Client: The target is glycine cleavage system protein H from Bacteroidota, or possibly one domain of it.

Target sequence: MIYYTTSHEWIHFQTIEATIGITSFRLAGVKQIKGIEFVRVYGFKKRREVLANIQFDNSRFQVRMPVDGNIISINDVDLLVSQNLLLTRPESEGWLVKILVSQPCPRTGLIPLEEYNSIIPLDQKGFPR

Starting minibinder: MSEEERKIRLLKRKVERLERLVEETEDEEEKFFIARDAIRNSYKFVADPSYREKFERLMEELNSGEDVSPEEIIEKLRKIVEEILEAQ

Here is the predicted structure of the unmutated complex.
């Protein structure tokens, strides 16, 4: 099951673990990722706590926890080895962290793909008009 | 330098950072996950089956919770990664 936030994080639940990244929509128009800073990683973070800062052009984007969870894995080596990985495959190999999901895990603020697609402009989904 | 060597150098830097982090961390559960992530990354980036077997044994030691601490596991892992890099 993959869910989304209105702040453009995705989360893929895989039983007691989940994988978190950012959507391709958030990266629309970005030409180069200048850096990824993971913030106080490994350990528990609350929903909406910043887990990473992504630097592109002259801007910075904060990635926030979609749910409460314990960060147990970080994709930093892959993202450094393949510098375009986040831009080309943000919703697959370009994931940012893996977590152990809290139990119980409130799904507050998570929306399914269909609802997420309804909040972004069609011409910004990466499909030609 | 080869793409393989570059990957192993980046892996070594991560393992070294995680080794320092584990020494600074007070929470034993966090130490466990730091060590586990280090082993999983090593397994992912190293193709040689003989080294992969060593990583599998380290994971078994870590998961067993016997008399081997996460700090000791990461130290053993760093030495294996250094050996791989020297063989490049």
């Amino acid at each position: 099951m993959i869910y989304y936030t209105t702040s453009h994080e995705w989360i893929h639940f895989q039983t007691i673990e989940a994988t978190i990244g950012i959507t391709s929509f958030r990266l629309a128009g970005v030409k180069q990722i200048k850096g990824i800073e993971f913030v106080r990683v490994y350990g528990f973070k609350k929903r909406r706590e910043v887990l990473a800062n992504i630097q592109f052009d002259n801007s910075r984007f904060q990635v926030r926890m979609p749910v409460d969870g314990n960060i147990i894995s970080i994709n930093d080596v892959d993202l450094l080895v393949s510098q375009n990985l986040l831009l080309t495959r943000p919703e697959s190999e370009g994931w940012l962290v893996k977590i152990l999901v809290s139990q119980p895990c409130p799904r507050t603020g998570l929306i399914p793909l269909e609802e997420y697609n309804s909040i972004i402009p069609l011409d910004q989904k990466g499909f030609p008009r | 330098m080869s793409e393989e060597e570059r990957k192993i150098r980046l892996l070594k830097r991560k393992v070294e950072r995680l080794e320092r982090l584990v020494e600074e961390t007070e929470d034993e559960e966090e130490k466990f996950f730091i060590a586990r992530d280090a082993i999983r990354n090593s397994y992912k980036f190293v193709a040689d089956p003989s080294y992969r077997e060593k990583f599998e044994r380290l994971m078994e030691e870590l998961n067993s919770g016997e008399d081997v601490s996460p700090e000791e596991i990461i130290e053993k892992l760093r030495k294996i990664v250094e050996e791989i890099l020297e063989a490049q």

How does this design sit?

Consultant: Every structure and outcome here is a computational prediction, and none comes from an assay. The binder presents two helices. Its L18, L21, E30, I34 and D37 gather around the target's loop residue Y42, while its F33 lies on the target's strand residues I72 and L100. Its R6, K7, L10, K14, R17, K44 and F45 face a helical stretch of the target, from D76 to V81. Each step makes swaps in the binder and is compared with the parent, the best design so far.

Client: What happens with D37S/K44W, both in helix 2?

Consultant: Predicted affinity decreases sharply, so the parent stays. D37 hydrogen-bonds to the target's Y42 and S73, and K44 forms a salt bridge with its D78. The variant cannot be placed reliably, so its contacts are unknown, but serine may be too short for those bonds and tryptophan has no charge to offer.

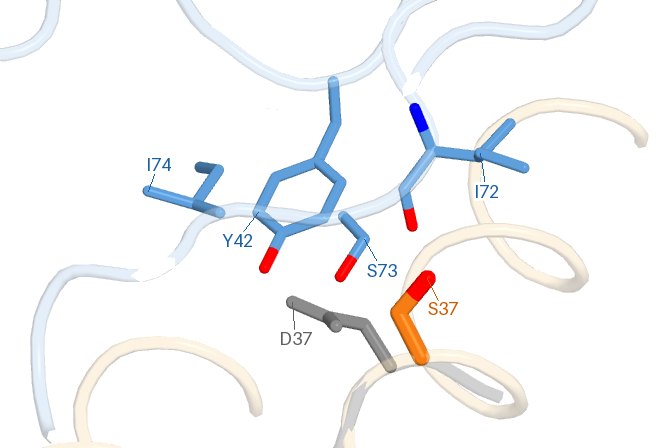
D37S overlaid on the parent's pose near target Y42, S73 and I74, with the old side chain gray, the new one orange and target residues blue. Here and below, any dashes link polar atoms that lie close in one sampled model; some don't hold up in repeat predictions, and the text doesn't count them.

Client: And L18V/I34M, one in each helix?

Consultant: That is a poorer predicted binder and is dropped. Both original side chains rest against the target's Y42. The swaps stay hydrophobic, but shorter valine and more flexible methionine may fit the ring less well. With the variant's position uncertain, that is only an inference.

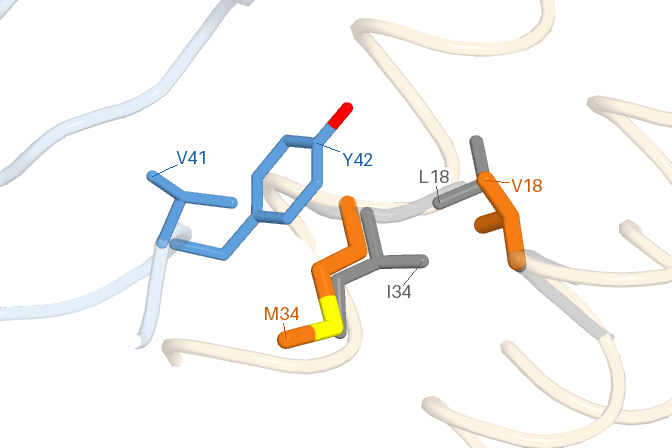
L18V and I34M overlaid on the parent's pose beside target V41 and Y42.

Client: What about E3V/E30S?

Consultant: Predicted affinity is essentially unchanged, and the parent is retained. E3 only grazes the target's V81, and valine finds no lasting partner. S30 exchanges glutamate's contact with target Y42 and G43 for a hydrogen bond to N70. Meanwhile the binder's R6 loses its bonds to the backbone of L80 and V81, and its L10 leaves V81. Gains and losses may cancel.

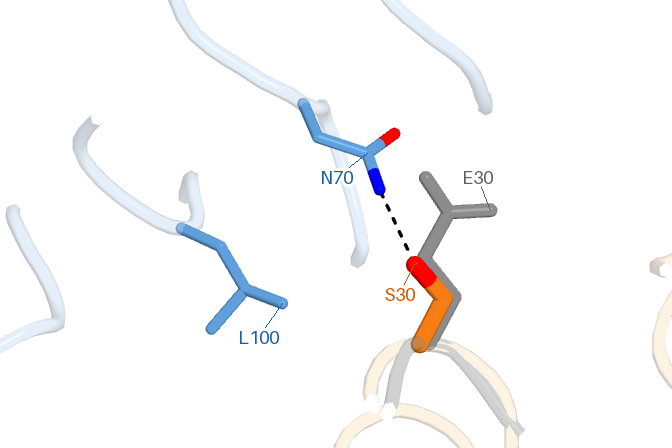
E30S near target N70 and L100, with the old binder overlaid on the new pose.

Client: How does K7L/K14I do, in helix 1?

Consultant: It is predicted to destabilize the complex greatly, and is discarded. K7 leans on the target's V81. K14 lies along target D76 and V77, forms a salt bridge with D76 and hydrogen-bonds to the backbone of I74. No dependable model of the variant emerges, but isoleucine's side chain can supply neither polar link.

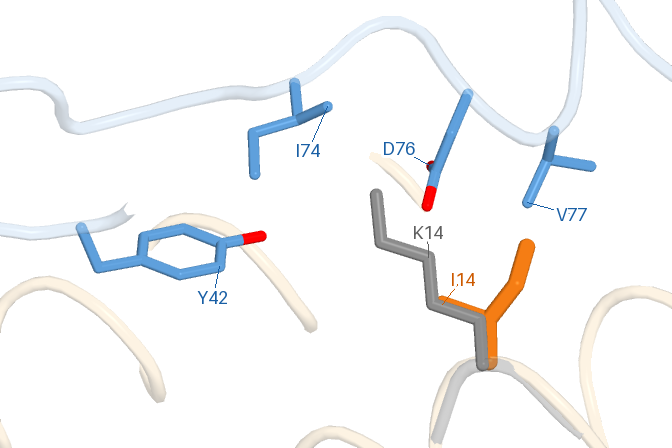
K14I overlaid on the parent's pose near target I74, D76 and V77.

Client: What does L10K/R40Y give?

Consultant: A much poorer predicted binder, so we keep the parent. L10 meets the target's V81, whereas R40 has no consistent partner. The variant's arrangement is unresolved, though a charge against that hydrophobic spot is a plausible cost.

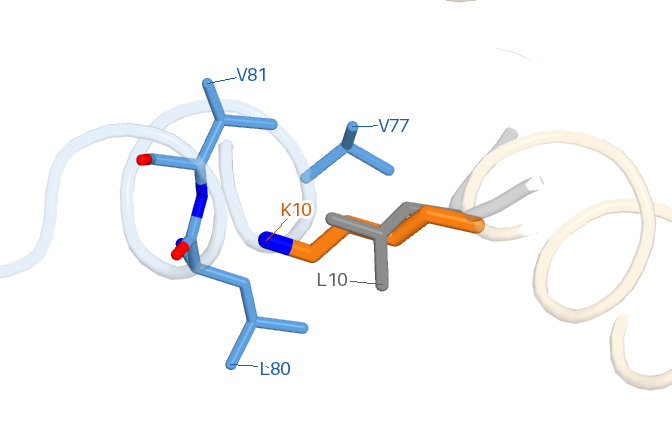
L10K overlaid on the parent's pose near target V77, L80 and V81.

Client: And L10F/K14R?

Consultant: Predicted affinity is lower, and neither swap is kept. Position 10 stays hydrophobic and position 14 stays positive, yet the variant has no trustworthy placement. A ring may crowd the target's V81, or arginine may miss the geometry that lets lysine reach both its D76 and the I74 backbone.

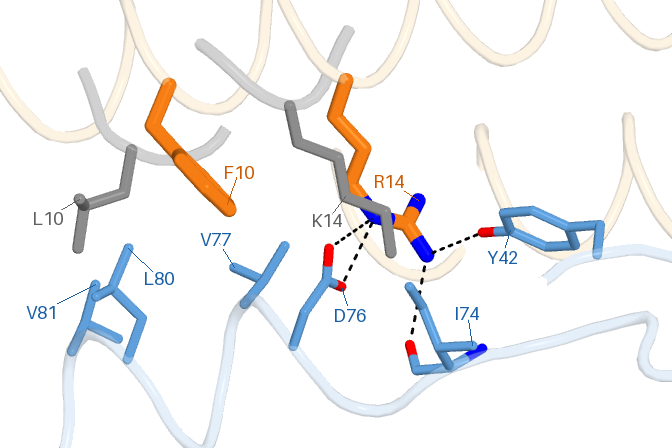
L10F and K14R near target I74, D76, V77, L80 and V81.

Client: What comes of L21R/F45E?

Consultant: Predicted affinity is far lower, leaving the parent in place. L21 touches the target's Y42, and F45 covers its V77 and D78. The new contacts cannot be read with confidence, but both swaps put charge into hydrophobic contacts, and the acid on D78 could repel glutamate.

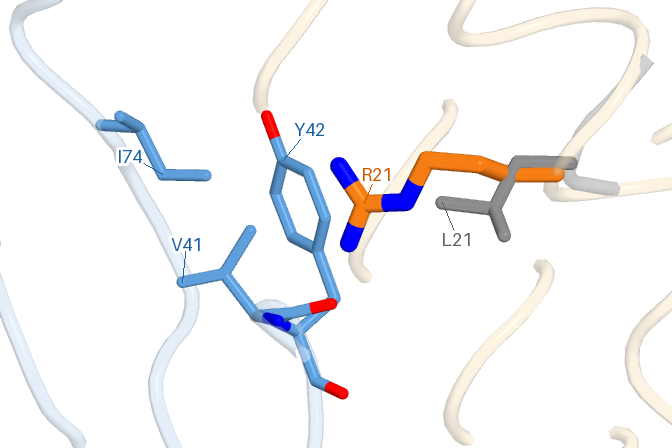
L21R overlaid on the parent's pose near target V41, Y42 and I74.

Client: How about K14E/R36L?

Consultant: The pair is predicted to destabilize the complex severely and is set aside. R36 only brushes the target's E17 and I72, while K14 pairs with its D76. Reversing that charge would set acid against acid, which seems the likelier problem, although the model leaves the variant's position in doubt.

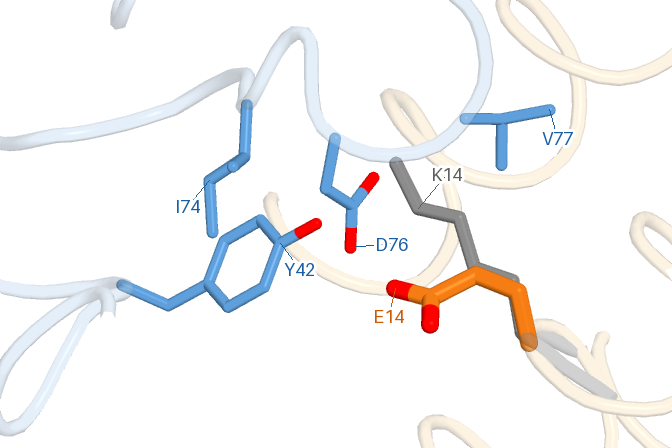
K14E overlaid on the parent's pose near target I74, D76 and V77.

Client: And K14R/D37P?

Consultant: Predicted affinity decreases steeply, so the parent stands. No reliable arrangement is found, but proline cannot make aspartate's hydrogen bonds to target Y42 and S73, and it tends to disrupt helices. K14R fares less badly alongside L10F, which suggests that proline adds damage.

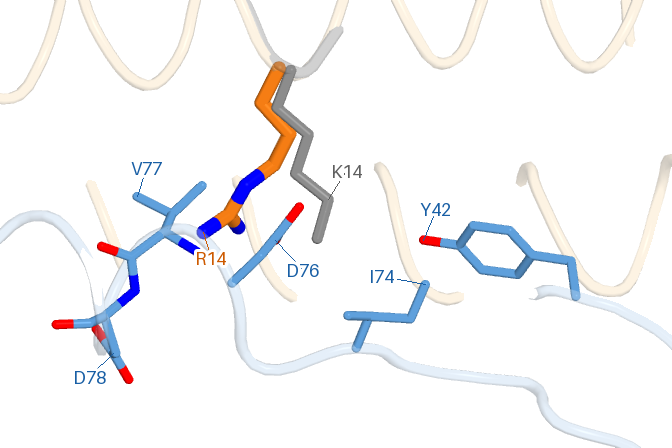
K14R overlaid on the parent's pose near target I74, D76, V77 and D78.

Client: What about N41A/F45Y, in helix 2?

Consultant: This is a better predicted binder and becomes the parent. Y45 keeps the ring against the target's V77 and D78 and adds hydrogen bonds to the side chain and backbone of D78. N41 only skims target I74 and V77, and alanine makes no persistent contact. The new hydroxyl is an appealing explanation, but alanine also favors helices, and the two effects are not separated.

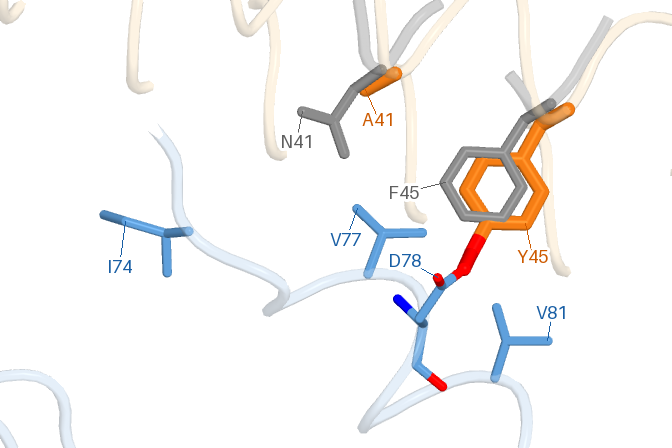
N41A and F45Y near target I74, V77, D78 and V81.

Client: How does K7Q/F33Y compare with that?

Consultant: Predicted affinity increases substantially, and both swaps carry forward. Q7 still rests on the target's V81, and Y33 still lies over its I72 and L100. The binder's Y45 gains contact with V81 but gives up its bond to the D78 backbone. These modest changes do not explain so large a gain.

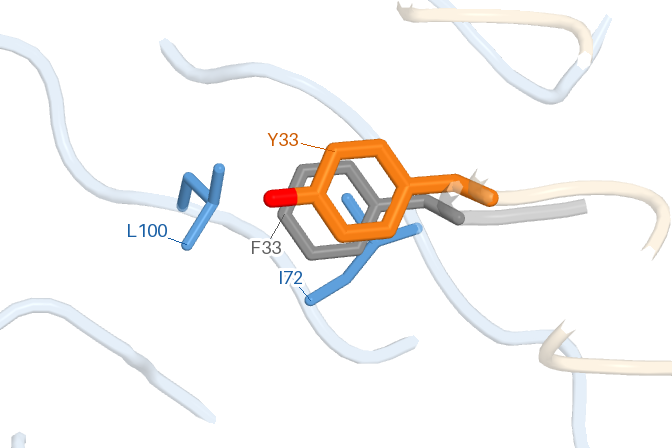
F33Y beside target I72 and L100.

Client: What happens with K14N/E30H?

Consultant: It is a far poorer predicted binder, so it goes no further. N14 touches the target's V77 but loses D76 and the I74 backbone bond. H30 stays against target Y42 and G43 and adds a hydrogen bond to the Y42 backbone. The binder's Y33 moves from L100 to Y42, its L18 leaves Y42, and its A41 meets V77. Losing lysine's polar links probably outweighs the additions.

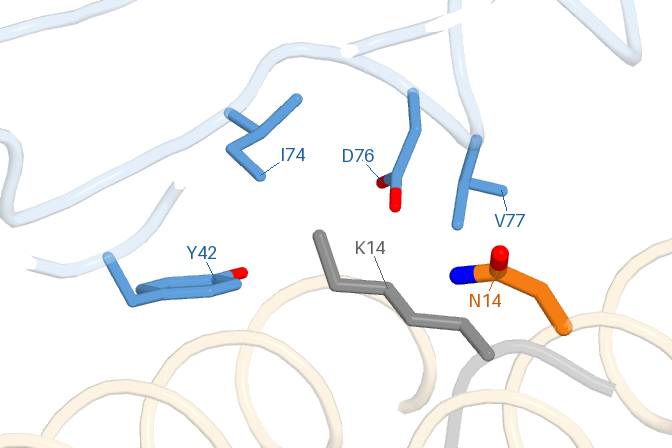
K14N near target Y42, I74, D76 and V77.

Client: And Q7R/D37A?

Consultant: Predicted affinity is much lower, and the parent is unchanged. Q7 contacts the target's V81, and in this parent D37 bonds to the target's I74 backbone as well as Y42 and S73. The variant's placement is uncertain. Alanine's side chain can make none of those bonds, though arginine may share the blame.

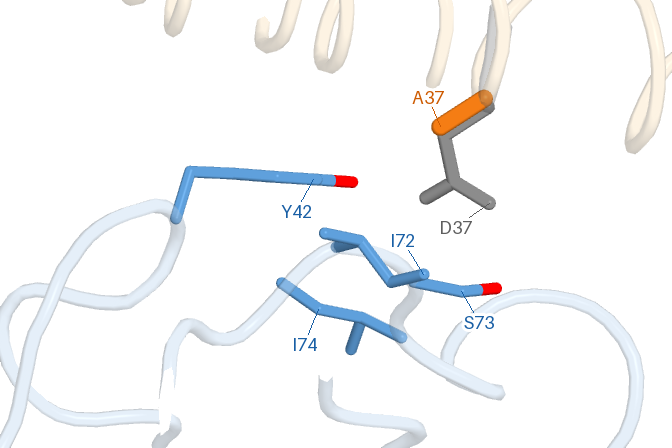
D37A overlaid on the parent's pose near target Y42, S73 and I74.

Client: What does L21V/I34M do?

Consultant: It is predicted to destabilize the complex markedly and is not adopted. Both new side chains still reach the target's Y42, but the binder shifts. Its R6 loses the V81 backbone bond, its R17 loses a salt bridge with D76, and its E30 leaves Y42. Side-chain shape around that ring may set the alignment of the whole interface.

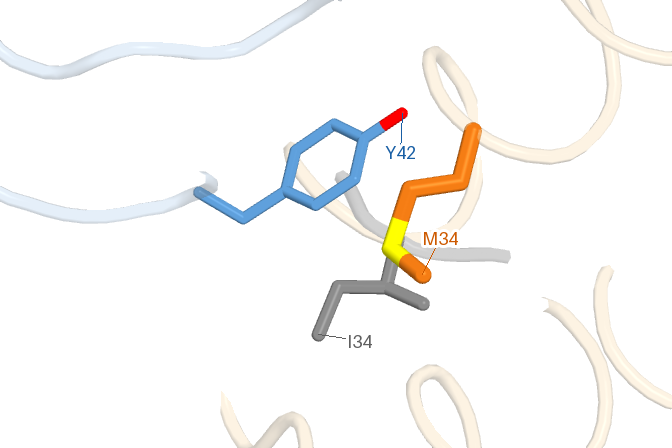
I34M beside target Y42.

Client: How about L10I/E30M?

Consultant: Predicted affinity is much higher, making this the new parent. In the outgoing parent, L10 touches target L80 and V81, and isoleucine adds V77. M30 keeps glutamate's contacts with target Y42 and G43 and extends to N70 and I72. Both swaps plausibly bury more nonpolar surface, but neither can be credited alone.

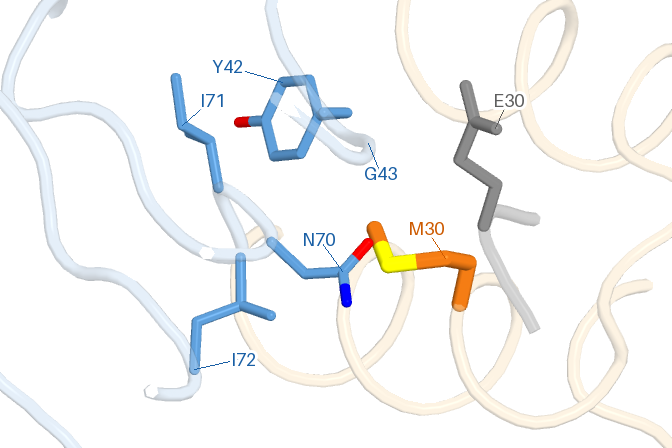
E30M near target Y42, G43, N70, I71 and I72.

Client: And K14H/Y33A?

Consultant: Predicted affinity decreases greatly, so the parent remains. H14 lies against target I74, D76 and V77, but without lysine's salt bridge or backbone bond. A33 keeps I72 and loses L100. The binder's I10 also leaves V77, its M30 leaves I72, and its R36 loses a salt bridge with target E17. Either swap could be loosening the fit.

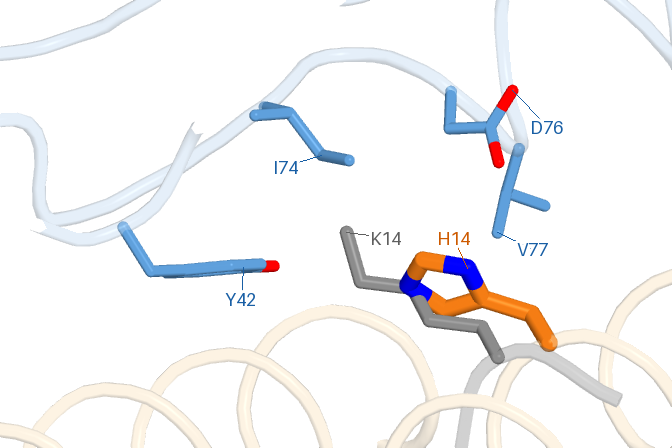
K14H near target Y42, I74, D76 and V77.

Client: Which design is best overall?

Consultant: The one carrying K7Q/L10I/E30M/F33Y/N41A/F45Y. It is a far better predicted binder than the start, and its interface is modelled with confidence.

Final sequence: MSEEERQIRILKRKVERLERLVEETEDEEMKFYIARDAIRASYKYVADPSYREKFERLMEELNSGEDVSPEEIIEKLRKIVEEILEAQ

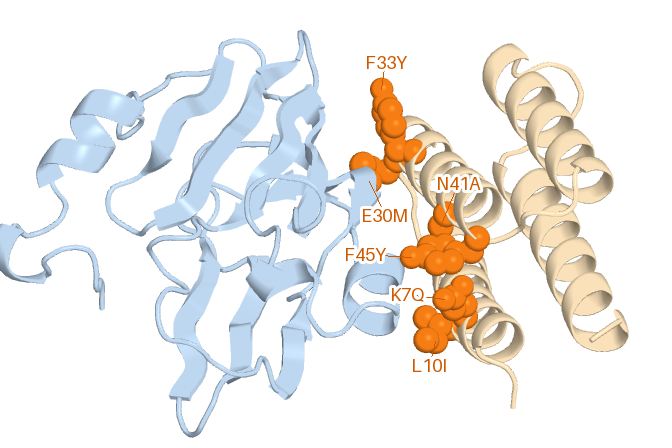
The whole final complex, with the target pale blue, the binder pale orange and side chains that differ from the start as orange spheres.

Client: So what does this target want from a binder?

Consultant: The predictions favor hydrophobic cover held in register by polar links. The target's Y42 takes the binder's L18, L21 and I34, with M30 reaching across to I72 and an aromatic ring at binder position 33 spanning I72 and L100. The target's V77, L80 and V81 suit a branched hydrophobic residue at position 10, with Q7 alongside. Tyrosine at 45 both covers V77 and bonds to D78.

Among the polar links, the predictions favor lysine at 14 for the target's D76 and I74 backbone, and aspartate at 37 for its Y42, S73 and I74 backbone. Every variant replacing either is a poorer predicted binder, although each carries a second swap. The binder's R17, R36 and K44 complement target D76, E17 and D78, respectively, and its R6 bonds to the V81 backbone.

The predictions argue against charge at binder positions 10, 21 and 45, valine at 18 or 21, methionine at 34, alanine at 33 and proline at 37. Since swaps come in pairs, these cautions are inferences, and even a chemically similar replacement may not preserve the fit.